Nanobody mutations against a DUF3024 domain-containing protein

Target, DUF3024 domain-containing protein: MAFNDLEFHAVKKEVEAFVESRRPPVHIRPELDVAYKIDDQTIEILEVRPQWNGEPGEKMEHATAKITYVRSQKAWNVYWMRASLKWELYERAKTLGDALEIVRADQHGCFFG

Starting nanobody, numbered sequentially rather than by an antibody scheme: DVQLVESGGGLVQPGGSLRLSCAASGFRLILYATGWFRQAPGKEREFIGSISAYWGNTFYAVSEKGRFTISRDNSKNTLYLQMNSLRPEDTAVYYCAARIGFNGFDLYDYWGQGTLVTVSS

Here is the predicted structure of the unmutated complex.
């Protein structure tokens, strides 16, 4: 079940604050930036770079972390992307804030390096 | 085009120190995650540690914690591995690597040719 309007606005606000805290300085952003998207009950944290071998100005996004709310368990599953291009569960968190902190801390180099 | 060139390997006595360099060209180190690996004769390639893009967070394999330090000099576009308290078991070819054509965080797609480190009395 997707986020309702109140849930969506709360999630969006928290994720936006997290992403803004991770964004590099303005002068780096043309070459490396951080963004997000929310679809259904899933959040993707994205790195944005120029398209490799693309035309000047073309950008590509790579999802580095995925966070999914599991309503039946009241838990937030944090996933990382494997070389197989499959999402693998990294850890479960009780709150969105805890899930975002797992991504921020990146203790094993799974999300940002 | 992308190139990584390791240097600084050689013969060193047990307990000694050595600093390896990895000169990068064709891309800026500050924009991509990079790391160090090694391969001893007859063994599989082993992850040593990595440094993230811009933010510069480092991550090390548990076995190497405390003896090896990764750093980056963005003005020289060079990655370093400082190795201290070296032991004969550290004898290996050392490689630097980058995740540029990225398809997942456990895949490094550009590699140097390696530099040999020999630890022996």
């Amino acid at each position: 079940m997707a986020f309702n309007d109140l849930e969506f606005h709360a999630v969006k606000k928290e994720v936006e604050a997290f992403v803004e805290s991770r964004r590099p300085p303005v002068h780096i952003r043309p070459e490396l930036d951080v963004a997000y998207k929310i679809d259904d009950q899933t959040i993707e944290i994205l790195e944005v770079r120029p398209q490799w071998n693309g035309e000047p100005g073309e950008k590509m996004e790579h999802a580095t972390a995925k966070i999914t709310y599991v309503r039946s368990q009241k838990a937030w599953n944090v996933y990382w992307m494997r070389a197989s291009l499959k999402w693998e569960l990294y850890e479960r968190a009780k709150t969105l804030g805890d899930a975002l902190e797992i991504v921020r801390a990146d203790q094993h180099g799974c999300f940002f390096g | 085009d992308v190139q990584l060139v390791e240097s600084g390997g050689g013969l060193v006595q047990p307990g000694g120190s050595l600093r390896l360099s990895c000169a990068a060209s064709g891309f800026r180190l500050i924009l991509y995650a990079t790391g160090w690996f090694r391969q001893a004769p007859g063994k599989e390639r082993e992850f040593i540690g990595s440094i993230s893009a811009y933010w510069g967070n480092t991550f090390y394999a548990v076995s190497e914690k405390g003896r090896f330090t990764i750093s980056r000099d963005n003005s020289k576009n060079t990655l370093y591995l400082q190795m201290n308290s070296l032991r004969p078991e550290d004898t290996a070819v050392y490689y630097c690597a980058a995740r540029i054509g990225f398809n997942g965080f456990d895949l490094y797609d550009y590699w140097g040719q390696g530099t040999l480190v020999t630890v022996s009395s």

The structures and binding outcomes here were all computed, with no affinity measurements behind them.

1. The first mutant combined R99->Y and D106->T in CDR3. Binder R99 had grazed target G109 and G113, while binder D106 lay against target W80, R82 and A83, forming a salt bridge to R82 and a hydrogen bond to the A83 backbone. The mutant scored below the starting sequence and was dropped. It could not be placed reliably on the target, so the loss of the charge pair was only a plausible explanation.

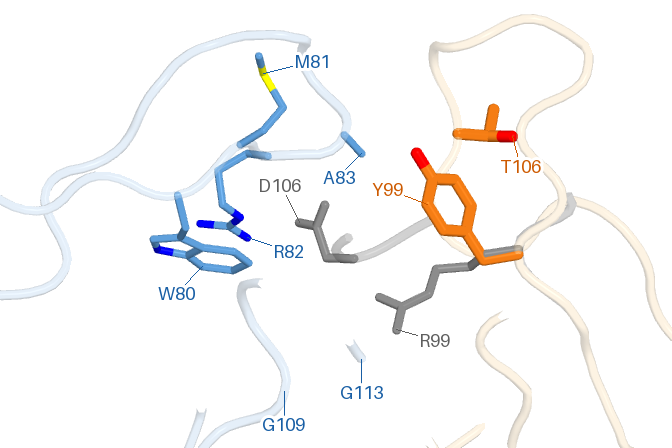
R99->Y and D106->T laid onto the parent pose near target R82, A83 and G113, with old side chains gray, new ones orange and target residues blue. Here and below, any dashes link polar atoms that lie close in one sampled model; the text goes by what most predictions agree on, which may be fewer bonds.

2. I100->Y replaced a CDR3 isoleucine that rested on target W52. Predicted affinity was higher, and this became the parent sequence. The nanobody repositioned, with Y100 lying against target R49 and M60 and hydrogen bonding to the P50 backbone and, through its own backbone, to R49. Binder R99 and F102 gained hydrogen bonds to target G113 and E47, respectively. The longer, polar ring probably helped by supporting this arrangement.

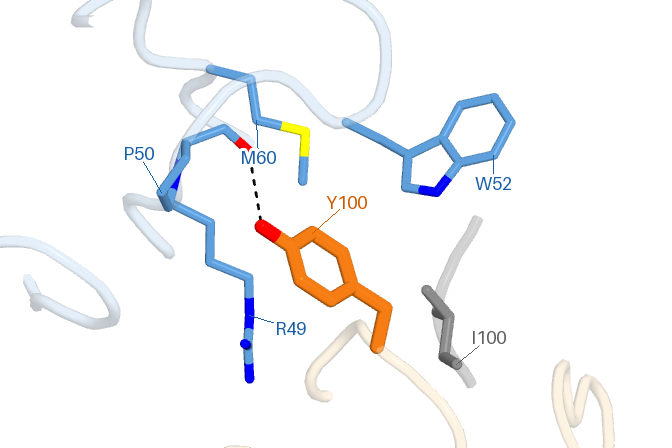
I100->Y beside target R49, P50, W52 and M60.

3. F105->P altered a CDR3 residue that had no persistent partner in the new pose. The mutant was predicted to bind worse and was set aside. Proline reached target W80, G109 and C110, but binder F102 left target L32 and E47 for H62. Restricting the backbone may have disturbed the loop in this background.

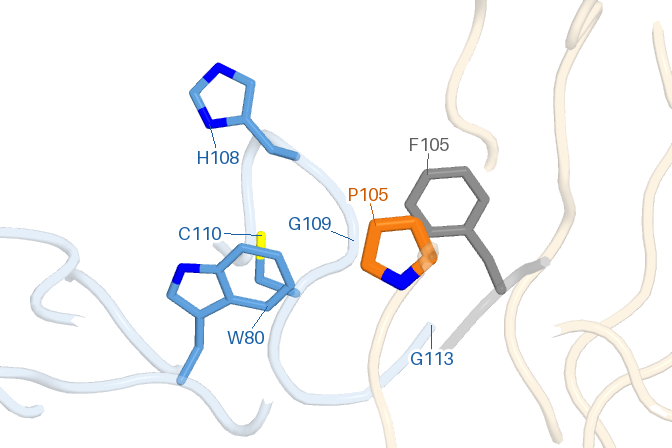
F105->P near target W80, G109 and C110.

4. Y54->W in CDR2 came with F102->R and N103->Q in CDR3. Y54 had touched target P24 and P25, F102 had contacted target L32, E47, T64, F112 and G113, and N103 had hydrogen bonded to target T64 and M81. Predicted affinity was essentially unchanged, and the parent sequence stayed. W54 added target I28, whereas R102 only brushed target H62 and Q103 disengaged. A gain in one loop may have offset losses in the other.

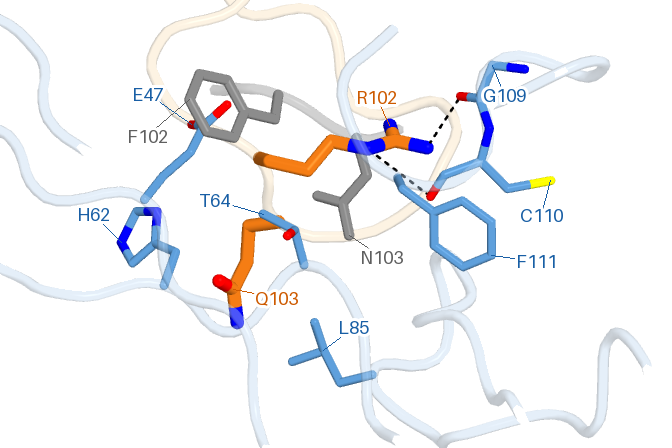
F102->R and N103->Q with target E47, H62 and T64.

5. F59->W in CDR2 was paired with G104->S in CDR3. F59 had covered the target loop from D106 to G109, along with G113, while G104 had no regular contact. The pair outperformed the parent sequence in silico and was carried forward. W59 hydrogen bonded to the backbone of target D106 and Q107, S104 remained unengaged, and binder F105 picked up target W80. The indole NH, a donor that phenylalanine lacks, offered a likely explanation, although serine could also have shaped CDR3.

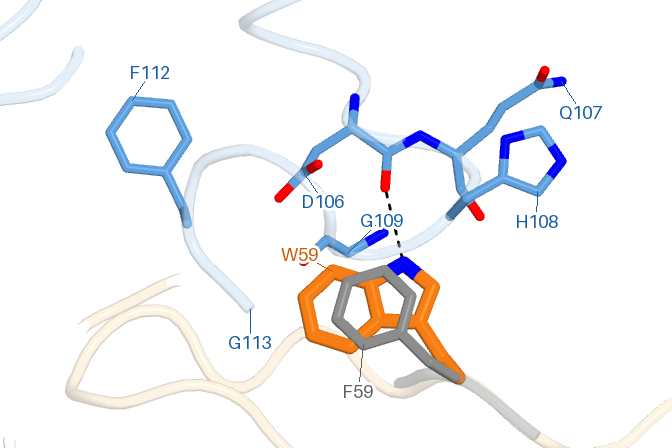
F59->W against target D106, Q107, H108 and G109.

6. Y100->I restored the original CDR3 residue, removing a tyrosine that contacted target R49, P50 and W52. This mutant scored far below the parent sequence and was discarded. Isoleucine kept only W52, and new contacts from binder V2 to target W52 and binder Y32 to target R49 did not compensate. With the rest of CDR3 as it then stood, the hydrogen bonds at position 100 seemed important.

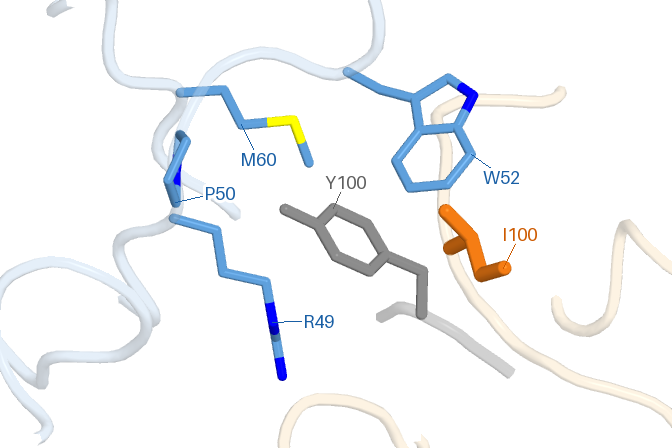
Y100->I next to target R49, P50 and W52.

7. F105->P was tried again, now with the phenylalanine seated against target W80, G109 and C110. The mutation was predicted to impair binding and was not kept. Proline only skimmed target H108 and G109, and binder Y110 lost target W52. Here the smaller ring apparently gave up buried surface with nothing to replace it.

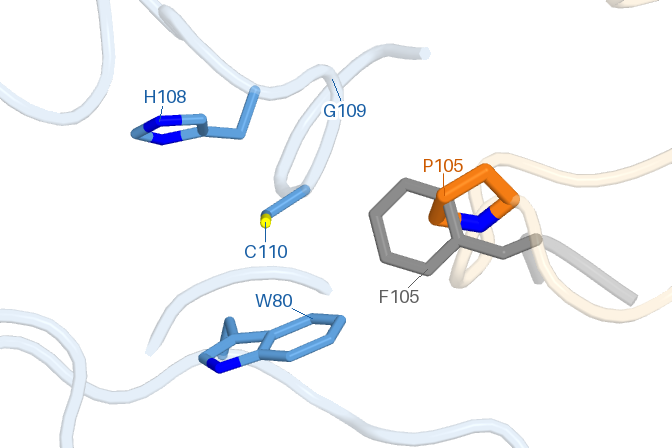
F105->P alongside target W80, H108, G109 and C110.

8. S52->R in CDR2 accompanied G101->L and F102->I in CDR3. The serine and glycine had made only glancing contacts, whereas F102 lay among target L32, E47, T64 and F112. Predicted affinity was much lower, and the mutant was dropped. Binder R52 formed a salt bridge with target D106 and L101 reached target W52, but I102 came away and binder Y100 lost target R49 as the nanobody moved. Added bulk or the missing aromatic ring could have displaced CDR3.

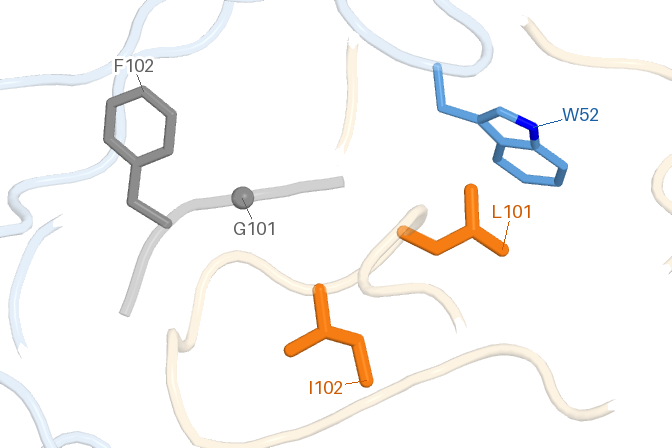
G101->L and F102->I near target W52, with the old binder laid onto the new pose.

9. R28->E, S52->V and F102->G changed one residue in each CDR. R28 had no lasting partner, S52 lightly touched target F112 and G113, and F102 occupied its patch around target L32 and T64. The mutant underperformed by a wide margin in silico and was rejected. V52 met target F112 and E28 stayed free, while G102 kept only the backbone hydrogen bond to target E47. Binder W59 also lost target D106 and G113. Removing the ring probably contributed, though its effect was not isolated.

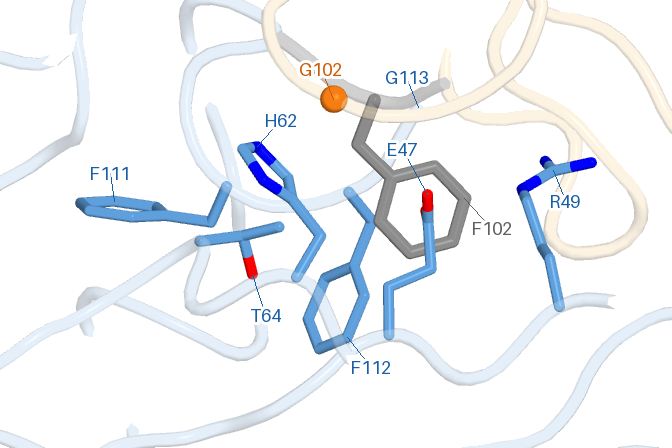
F102->G among target E47, T64 and F112.

10. W59->F in CDR2 was combined with G101->L in CDR3. W59 had hydrogen bonded to the backbone of target D106 and Q107, and G101 had grazed target E47, R49 and G113. The result scored below the parent sequence, which was retained. F59 still covered the target loop but made neither hydrogen bond, and L101 leaned on target E47 and H62. This fitted a role for the indole donor without excluding a cost from leucine.

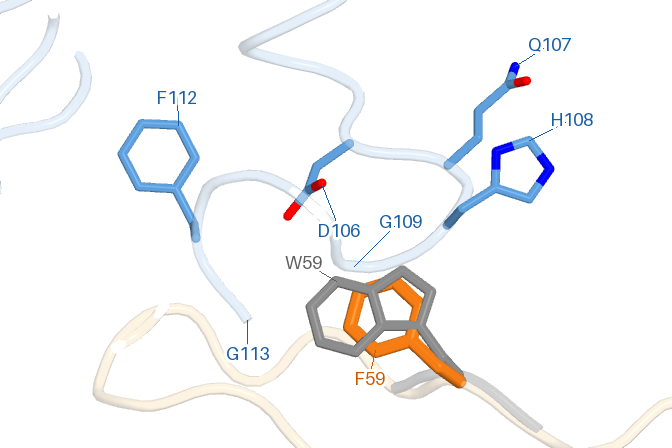
W59->F beside target D106, Q107 and H108.

11. Y54->F removed the hydroxyl from a CDR2 ring lying on target P24 and P25, while L107->D put a charge at an unengaged CDR3 position. Together they were predicted to impair binding, and neither was kept. F54 held both prolines and D107 found no partner, so the local contacts did not explain the result. The effect may have been indirect, since binder W55 lost target L32 and binder Y100 lost target P50 and W52.

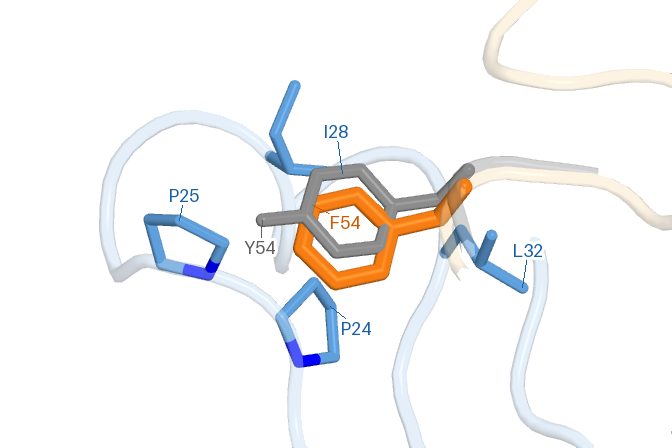
Y54->F with target P24, P25 and I28.

12. Y110->F changed the residue at the end of CDR3 that leaned on target W52. The mutant scored about level with the parent sequence, so tyrosine stayed. Phenylalanine preserved the contact, suggesting that the hydroxyl contributed little.

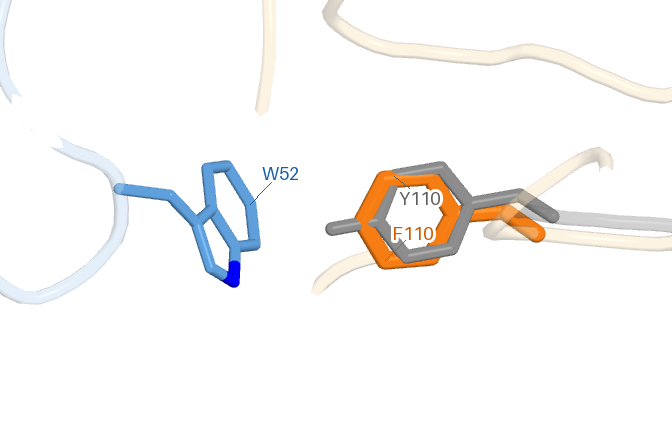
Y110->F against target W52.

13. N103->V and Y110->I both fell in CDR3. N103 had hydrogen bonded to target T64 and the backbones of M81, C110 and G113, while Y110 touched target W52. This mutant was predicted to bind much worse and went no further. Valine merely rested against T64, and isoleucine no longer held W52. Loss of the polar network, the aromatic contact or both could have been responsible.

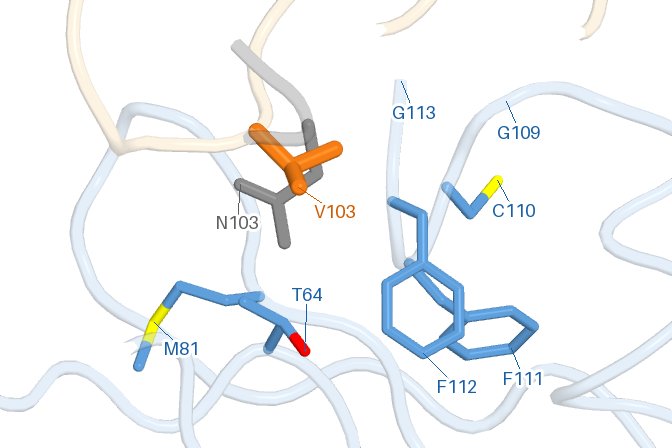
N103->V near target T64, M81, C110 and G113.

14. A53->Q lengthened a CDR2 side chain that had just reached target L32 and R49. Predicted affinity was lower, and alanine was retained. Glutamine made fuller contact with L32, but binder Y100 lost its hydrogen bond to target P50, and both Y100 and Y110 left target W52. The extra bulk seemed to be accommodated at the expense of CDR3.

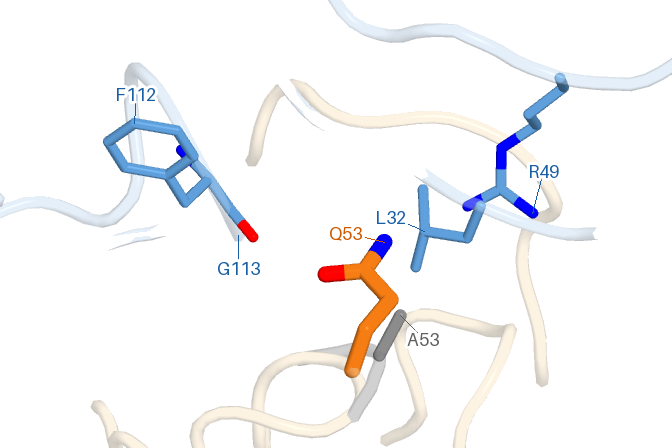
A53->Q beside target L32 and R49.

15. R28->T in CDR1 was joined by Y100->I in CDR3. R28 had been unengaged, while Y100 contacted target R49, P50 and W52. The pair scored far below the parent sequence and was discarded. The nanobody settled differently, with T28 free, I100 touching only W52, and binder F105 and Y110 parted from target W80 and W52, respectively. Given mutant 6, the loss of tyrosine was probably enough to explain the decline.

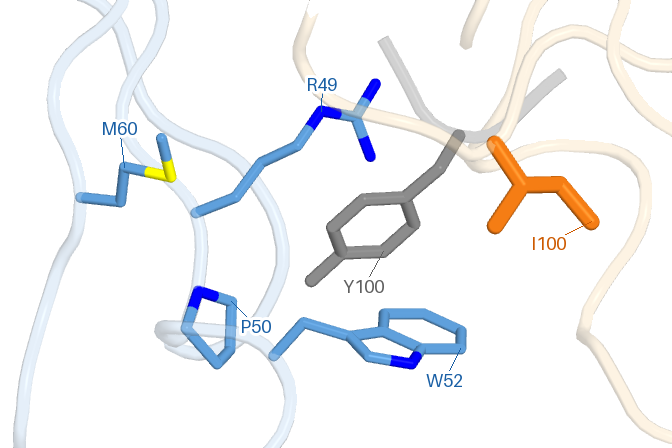
Y100->I with target R49, P50, W52 and M60.

16. Y110->V, on its own, removed a CDR3 ring that contacted target W52. Predicted affinity was far lower, leaving the parent sequence in place. Valine made no stable contact, the nanobody moved, and binder Y100 lost target R49 and P50. Since phenylalanine had been tolerated, an aromatic ring at position 110 appeared to support this pose.

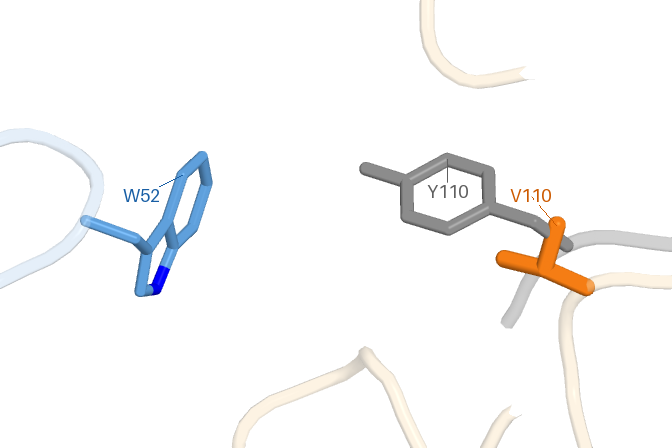
Y110->V next to target W52.

17. Y100->I, F105->P and D106->E were made together in CDR3. Y100 had engaged target R49, P50 and W52, and F105 had lain on target W80, G109 and C110, while binder D106 had no consistent partner in this pose. The mutant outperformed the parent sequence in silico and replaced it. E106 lay against target W80, R82 and A83, with a salt bridge to R82 and a hydrogen bond to the A83 backbone, recovering the contacts aspartate had made at the start. P105 touched target W80 and C110, and binder I100, V2 and Y32 gathered around target W52. Because the isoleucine and proline mutations had each scored below this same parent, the gain seemed cooperative. The longer acid may have suited a loop reshaped by the other two, but it was never tested alone.

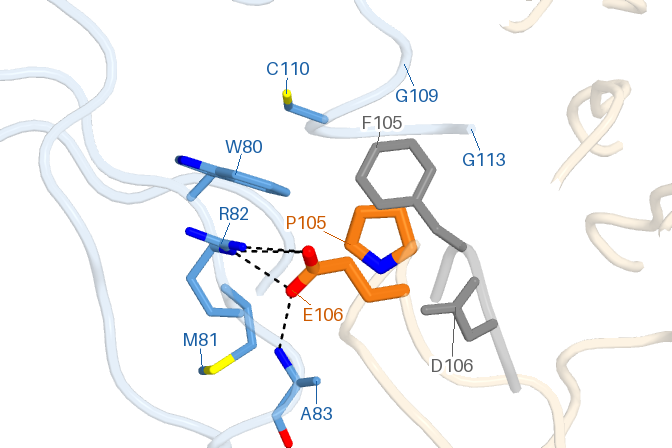
F105->P and D106->E against target W80, R82, A83 and C110.

18. S104->Y replaced a CDR3 serine that by now hydrogen bonded to the backbone of target M81, R82 and A83. The mutation was predicted to impair binding severely and was rejected. Tyrosine spread over those residues and target H62 and L85 but lost the hydrogen bonds, and binder W59 lost its bond to target D106. A small hydroxyl close to the target backbone apparently suited this site better than a broad ring.

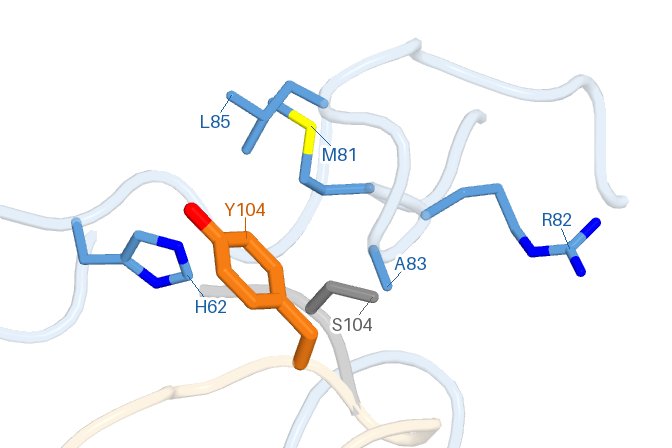
S104->Y among target H62, M81, R82, A83 and L85.

19. L31->D in CDR1 came with R99->L and P105->W in CDR3. L31 had touched target E31 and made a backbone hydrogen bond to target R49, R99 had bonded to the backbone of target G113, and P105 had rested on target W80 and C110. The mutant scored far below the parent sequence and was dropped. Its placement was too uncertain to read contacts from. Repulsion from target E31, loss of the arginine hydrogen bond and crowding near target W80 were all possible.

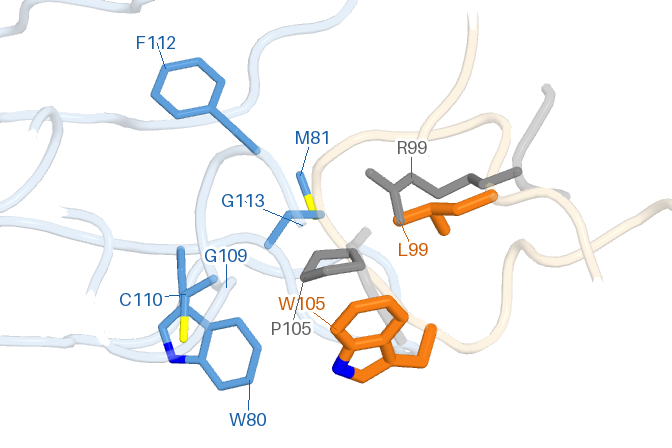
R99->L and P105->W laid onto the parent pose near target W80, C110 and G113.

The best design was mutant 17, which had a confidently modelled interface and was predicted to bind far better than the start. It carried F59->W, G104->S, F105->P and D106->E, with position 100 back at isoleucine.

Final sequence: DVQLVESGGGLVQPGGSLRLSCAASGFRLILYATGWFRQAPGKEREFIGSISAYWGNTWYAVSEKGRFTISRDNSKNTLYLQMNSLRPEDTAVYYCAARIGFNSPELYDYWGQGTLVTVSS

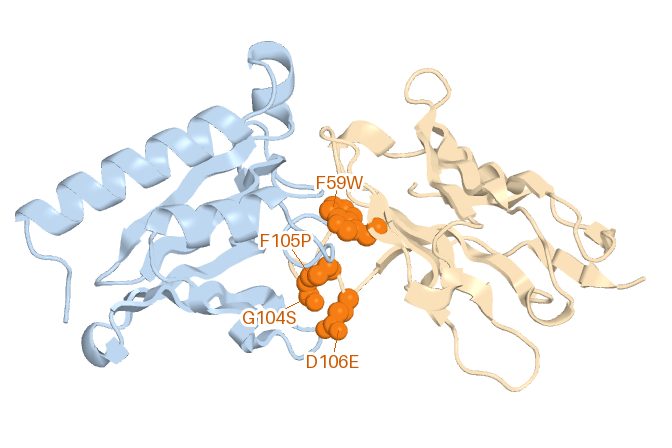
The final complex, with the target pale blue, the binder pale orange and side chains that differ from the start as orange spheres.

The predictions favored a binder that paired nonpolar contact with hydrogen bonds to the target's exposed backbone. In CDR2, that meant tryptophan at 59 against the target loop from D106 to G109, an aromatic residue at 54 over target P24 and P25, and W55 against target R22, L32 and V34. In CDR3, it meant a small hydroxyl at 104 along target M81 to A83, an acid at 106 reaching target R82, and polar side chains at 99 and 103. Target W52 was best surrounded by hydrophobic and aromatic residues, finally binder V2, F27, Y32 and I100, while binder R28 and L31 met target E31.

The predictions disfavored added bulk at binder positions 53 and 104 and small branched residues in place of the ring at 110. Combinations with leucine at 101, or with isoleucine or glycine at 102, also fared poorly. Positions 100, 105 and 106 were best treated as a set: tyrosine and phenylalanine were favored alongside aspartate, whereas isoleucine and proline came out ahead only when introduced together with glutamate.